Q: The target is a helix-turn-helix domain-containing protein from Corynebacterium.

Target sequence: PGVGMNKSPIYQWPAGRLLQAAREQKGLSMRAAAKIAGISESRWRQIECGWKKTNGELIETRPTPLNLVKCAKAVGAAPDELLVAAGMKNAVTTSATRDDLHAIVDTLTPAEVTAVLGFIAGIQTEQATHLI

Starting antibody Fv, with heavy (HC) and light (LC) chains each numbered sequentially: VH: EVQLQQSGPELVQPGASVKISCKTSGYNFTFFAMHWVKQSHGKSLEWIGGIPIRFDKTSYKQSFKDKATLTVDKSSSTAYMELNSLTSEDSAVYYCATYVYLYWGQGTLVTVSA VL: DILLTQSPAILSVSPGERVSFSCRASQSISEDLHWFQQRINGSPRLLIEYAKDSASGIPSRFSGSGSGTDFTLTINSVESEDIADYYCQQVYTAVYTFGSGTKLEIK

A: All structures and binding effects here are computed predictions, not measurements.

Q: What does the first trial, LC E49I with LC Y50G, do?

A: It is expected to hurt greatly. In the starting design, LC framework residue Glu49 forms a salt bridge with target Arg43 and hydrogen bonds to target Thr64 and Asn67, while LC Tyr50 in CDR-L2 rests against that arginine. Isoleucine and glycine lack these polar and aromatic groups, which may explain why no reliable pose emerges. The starting design remains the reference.

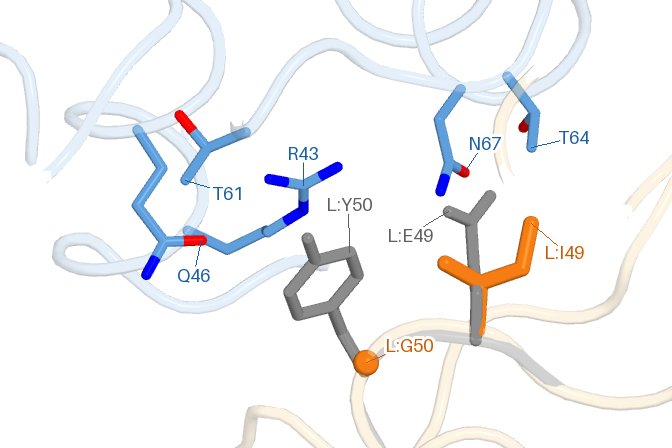
LC E49I and Y50G overlaid on the earlier pose near target Arg43, Thr64 and Asn67, with old side chains gray, new ones orange and target residues blue. Each close-up shows one of several predicted models, with close polar atoms joined by dashes; the text goes by what most predictions agree on, which may be fewer bonds.

Q: What about LC V91D, in CDR-L3?

A: It is superior by the score and becomes the reference. Like valine, LC Asp91 hydrogen bonds through its backbone to target Lys52, so the direct contact does not explain the gain, though a negative charge plausibly suits the lysine. Nearby, LC Tyr50 gains a hydrogen bond to target Arg43 as LC Glu49 loses its salt bridge.

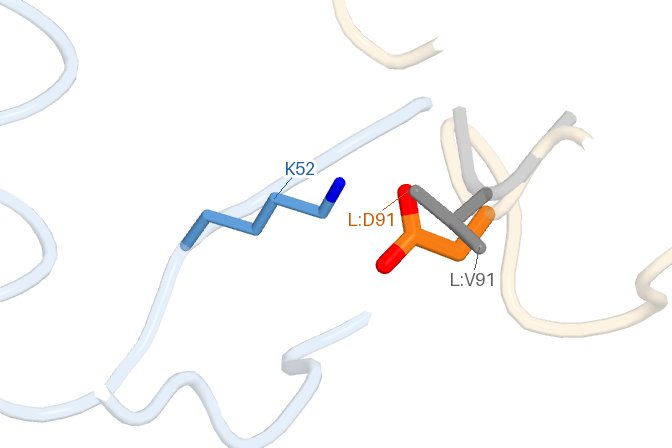
LC V91D beside target Lys52, with the old binder overlaid on the new pose.

Q: How do HC V100W and LC T93Y fare together?

A: The predicted effect is strongly negative, and the reference stays. HC Val100 in CDR-H3 sits against target Arg62, while LC Thr93 only grazes target Thr54, Asn55 and Ile59. The large rings may not fit, but without a dependable pose that is conjecture.

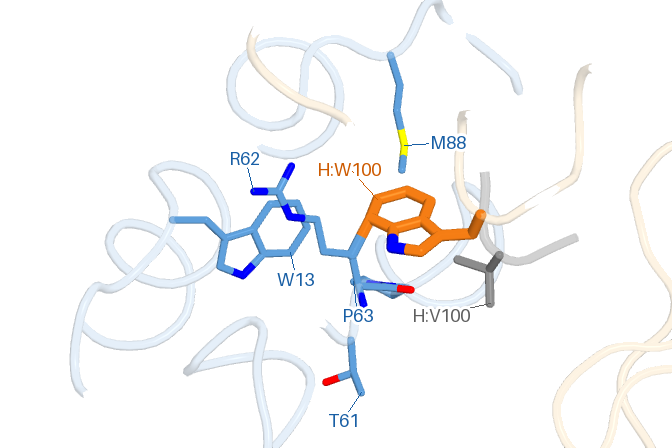
HC V100W near target Thr61, Arg62 and Pro63.

Q: And HC G26K with HC F32H, both in CDR-H1?

A: The pair is far inferior by the score and is dropped. HC position 26 has no stable target contact either way. HC Phe32 lies against target Arg62 and Met88; histidine keeps the methionine contact and hydrogen bonds to the backbone of target Gly87. However, the pose moves, breaking the backbone hydrogen bonds from HC Asn28 to target Gly87 and HC Ala33 to target Glu60. Either replacement could be responsible.

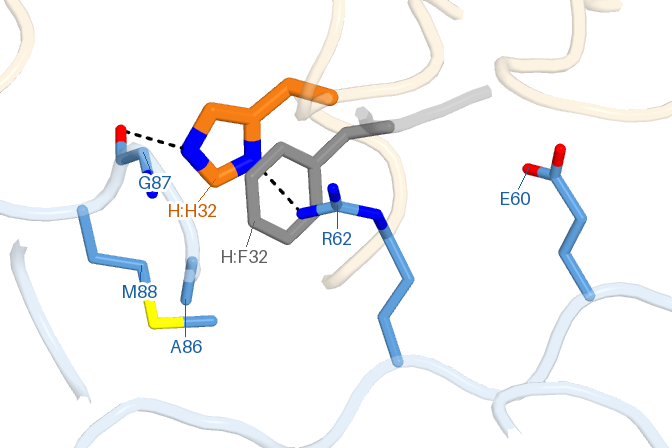
HC F32H near target Arg62, Gly87 and Met88.

Q: What happens with HC R54E, in CDR-H2?

A: It is expected to hurt, so the arginine stays. HC Arg54 contacts target Pro9 and hydrogen bonds to the backbone of target Gln12. The shorter, oppositely charged glutamate bonds to target Tyr11 instead, and LC Tyr50 loses its bond to target Arg43. The new contacts apparently do not repay these losses.

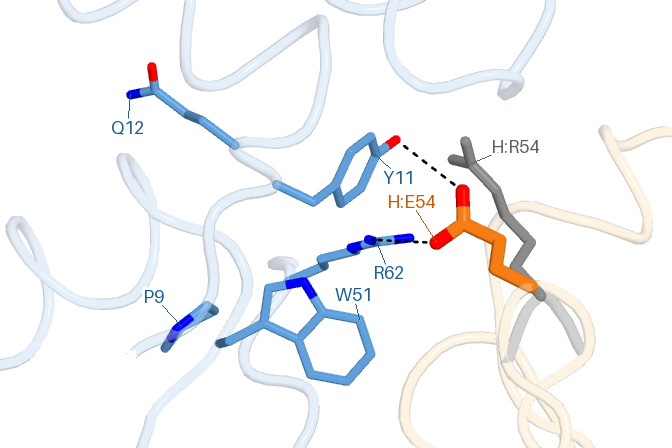
HC R54E near target Pro9, Tyr11 and Gln12.

Q: Suppose HC Y99Q is combined with LC Y96R?

A: The predicted effect is negative, and neither is kept. HC Tyr99 in CDR-H3 lies against target Pro65 and Met88, nonpolar partners suited to a ring. Glutamine turns to target Arg62 and the backbone of target Glu60, while HC Ala33 loses its bond to that glutamate. LC position 96 in CDR-L3 makes no lasting contact in either form, so the missing ring is the likelier cause.

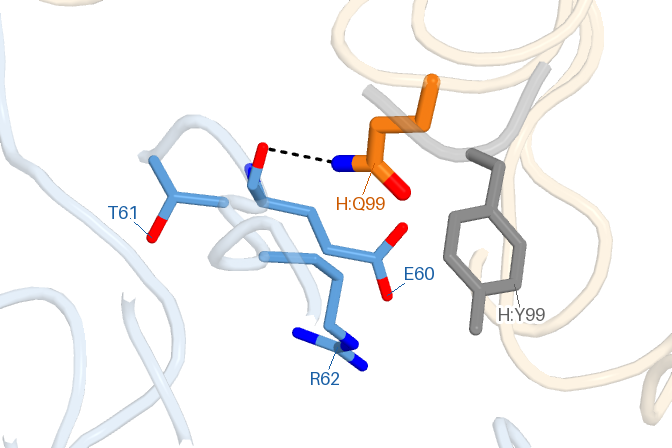
HC Y99Q near target Glu60 and Arg62, with the old binder overlaid on the new pose.

Q: What follows from HC K57E with HC L102G?

A: This variant is inferior by a wide margin on the score, leaving the reference unchanged. HC Lys57 in CDR-H2 touches target Glu57, and HC Leu102 in CDR-H3 covers target Pro65. One replacement reverses a charge and the other removes a hydrophobic side chain, but no trustworthy pose is available to show which matters.

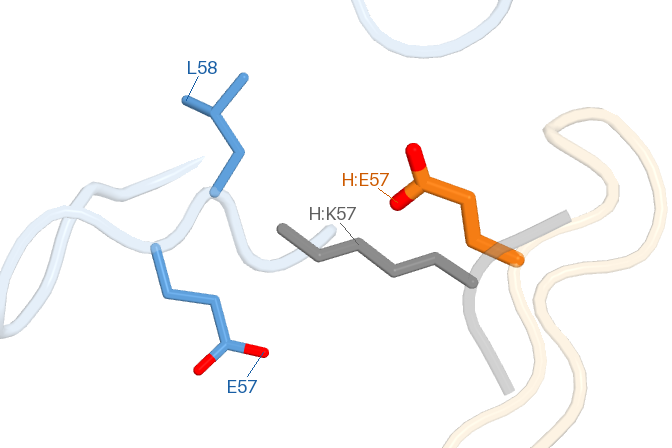
HC K57E overlaid on the earlier pose near target Glu57 and Leu58.

Q: How about HC G26S with LC D32E?

A: They are expected to hurt and are set aside. HC position 26 again makes no stable contact. LC Asp32 in CDR-L1 forms a salt bridge with target Lys52, which glutamate preserves while adding a hydrogen bond to target Gln46. Yet the binder shifts, and HC Asn28 and Ala33 lose their backbone bonds. The longer acid may displace it, although losing the flexible glycine could also matter.

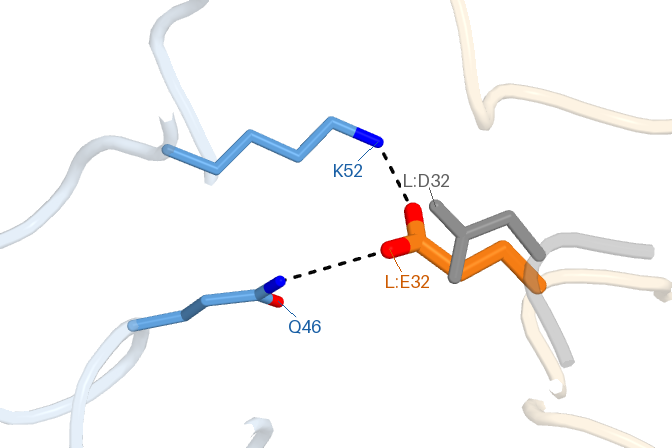
LC D32E beside target Gln46 and Lys52.

Q: What is predicted for LC D32S with LC S56D?

A: A large negative effect, so the reference holds. LC Ser32 offers target Lys52 only a hydrogen bond in place of the salt bridge. In CDR-L2, LC Ser56 hardly reaches target Leu66, whereas aspartate contacts target Pro65 and Leu66 and hydrogen bonds to target Thr64 and the Leu66 backbone. The lost charge pair may outweigh these additions.

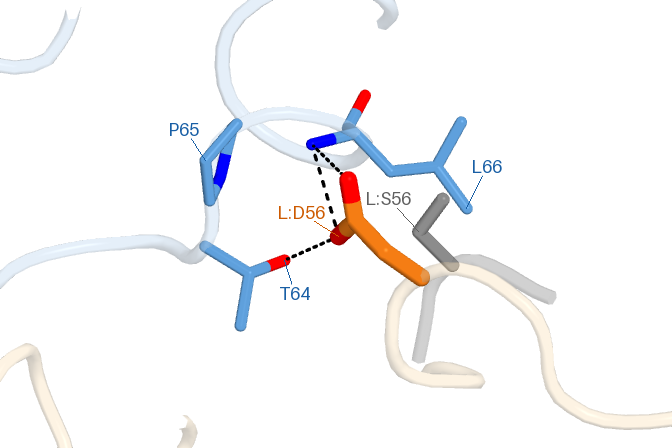
LC S56D near target Thr64, Pro65 and Leu66, with the old binder overlaid on the new pose.

Q: And LC S56D paired with HC P52L?

A: This pair is expected to help and becomes the reference. LC Asp56 makes the same contacts as in the previous trial, which casts suspicion on LC D32S there. In CDR-H2, HC Pro52 has no consistent partner, but leucine reaches target Trp51 and Leu58. The pose adjusts, and HC Phe55 meets those residues too, while HC Arg54 leaves target Pro9 and Gln12. Burying this hydrophobic patch plausibly contributes, though neither replacement is tested alone.

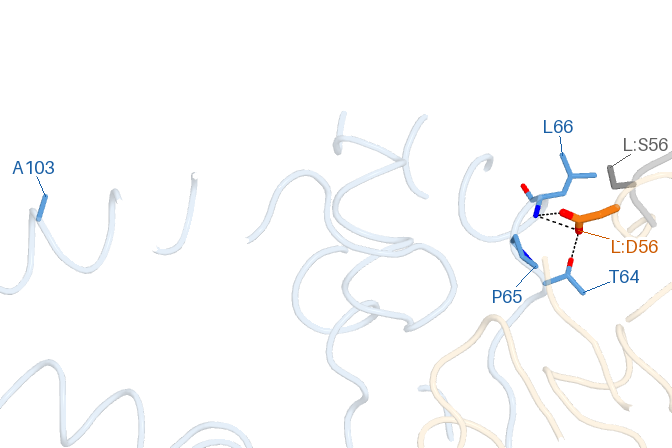
LC S56D near target Thr64, Pro65 and Leu66.

Q: What do HC K57E and LC Y96R do together?

A: The predicted effect is positive, and both join the reference. The contacts do not explain it. HC Lys57 gives up what is now a salt bridge with target Glu57, and the glutamate merely brushes target Pro1, Val3 and Met5. LC Tyr96 rests on target Ile59, while arginine only skims target Ile59 and Glu60. The result does suggest that HC Y99Q and HC L102G drove the earlier losses, although the reference has since changed.

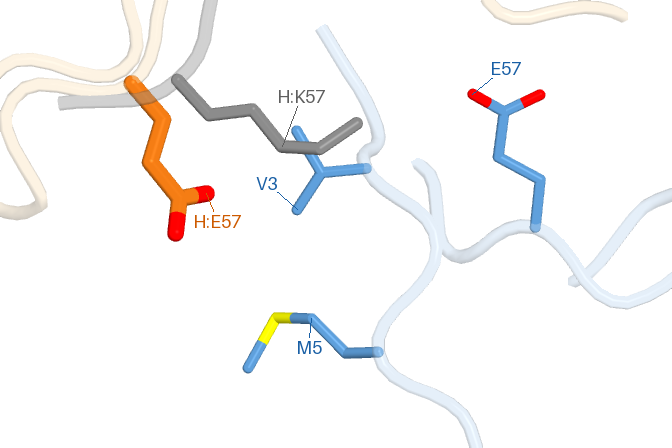
HC K57E near target Val3, Met5 and Glu57.

Q: What if HC G50T accompanies the reversal LC R96Y?

A: That is expected to hurt badly and is not adopted. LC Tyr96 regains its contact with target Ile59, and HC position 50 in CDR-H2 has no steady partner as glycine or threonine. Meanwhile, HC Tyr99 loses a hydrogen bond to the backbone of target Met88, and HC Val100 leaves target Arg62. Added bulk may disturb CDR-H3 indirectly.

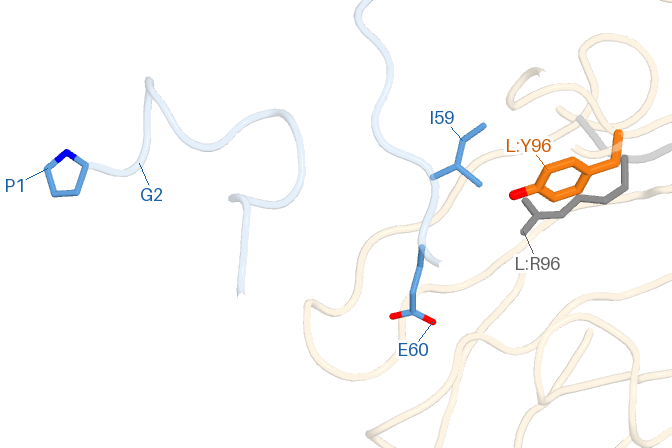
LC R96Y near target Ile59 and Glu60.

Q: How does HC Y99W compare?

A: By the score it is far inferior, so tyrosine stays. Tryptophan still lies against target Pro65 and Met88 but makes no hydrogen bond to the Met88 backbone. Bonds from LC Glu49 to target Thr64 and from LC Ser54 to target Asn67 also disappear. Taken with the glutamine variant, this suggests that the site prefers tyrosine's particular size and hydroxyl-bearing ring.

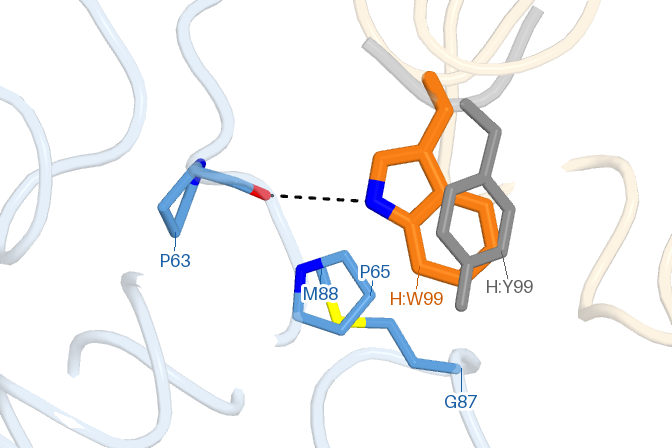
HC Y99W near target Pro65 and Met88.

Q: What about LC Y50E with LC S54T, in CDR-L2?

A: Their predicted effect is negative, and they are not retained. LC Tyr50 rests on target Arg43 and hydrogen bonds to target Arg43, Lys52 and Thr61. Glutamate forms salt bridges with both basic residues but loses the threonine, and LC Asp91 loses its backbone bond to target Lys52. LC Thr54 keeps serine's backbone bond to target Asn67, so the likelier explanation is that extra charge cannot substitute for the tyrosine.

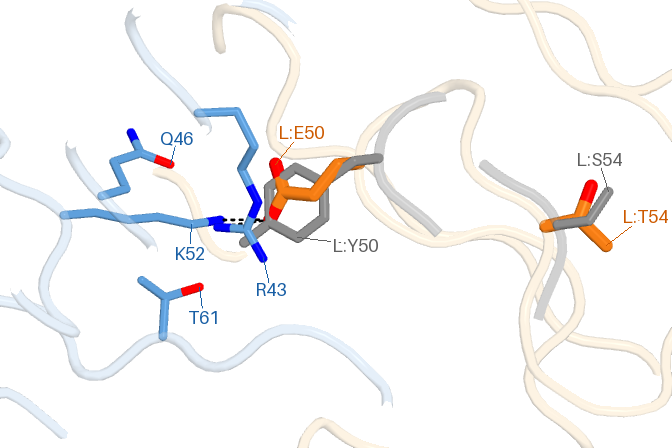
LC Y50E and S54T, with target Arg43, Lys52 and Thr61.

Q: And HC Y27H, in CDR-H1?

A: It is expected to hurt substantially, so the reference stands. HC Tyr27 scarcely meets target Gly87, whereas histidine hydrogen bonds to its backbone. But the pose moves: HC Asn28 loses its own bond to that glycine, HC Leu52 leaves target Trp51, and HC Tyr99 leaves target Pro65. The tyrosine may support the loop's shape.

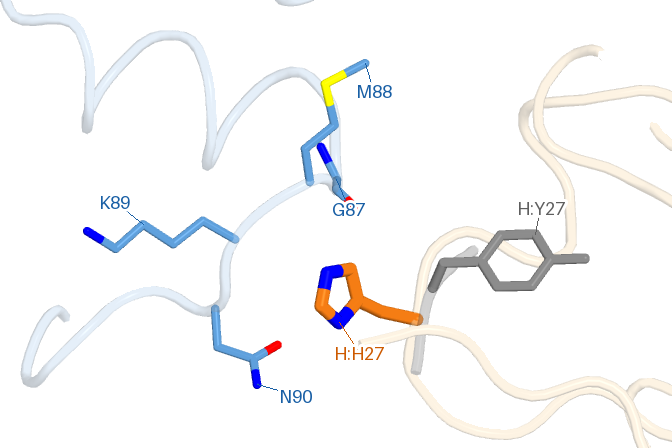
HC Y27H near target Gly87 and Met88.

Q: Which design is best overall?

A: The one carrying HC P52L and K57E with LC S56D, V91D and Y96R. It is far superior to the start by the score, and its interface is modelled with confidence.

Its sequence: VH: EVQLQQSGPELVQPGASVKISCKTSGYNFTFFAMHWVKQSHGKSLEWIGGILIRFDETSYKQSFKDKATLTVDKSSSTAYMELNSLTSEDSAVYYCATYVYLYWGQGTLVTVSA VL: DILLTQSPAILSVSPGERVSFSCRASQSISEDLHWFQQRINGSPRLLIEYAKDSADGIPSRFSGSGSGTDFTLTINSVESEDIADYYCQQDYTAVRTFGSGTKLEIK

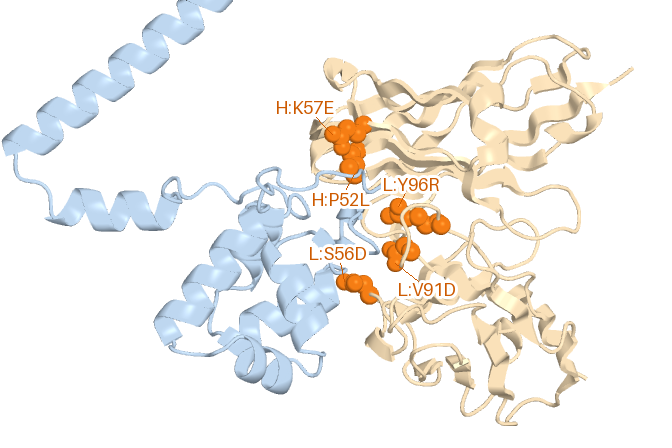
The final complex, with the target pale blue, the binder pale orange and side chains that differ from the start as orange spheres.

Q: What does this target want from a binder?

A: The predictions favor acids around target Lys52, where LC Asp32 and Asp91 both form salt bridges in the final model, with LC Tyr50 linking that lysine to target Arg43 and Thr61. Along target Thr64 to Asn67, they favor hydrogen-bonding acids at LC positions 49 and 56.

The nonpolar patches suit hydrophobic or aromatic partners: HC Tyr99, Leu102 and Phe32 across target Pro65 and Met88, HC Leu52 and Phe55 on target Trp51, and compact HC Val100 by target Arg62. HC Glu57 and LC Arg96 are favored as a pair, for unclear reasons.

The predictions argue against enlarging HC positions 99 and 100, stripping side chains to glycine, or trading interface aromatics for polar residues, though much of this evidence comes from paired replacements. They also disfavor gaining a local hydrogen bond at the expense of the backbone bonds from HC Asn28 to target Gly87 and HC Ala33 to target Glu60.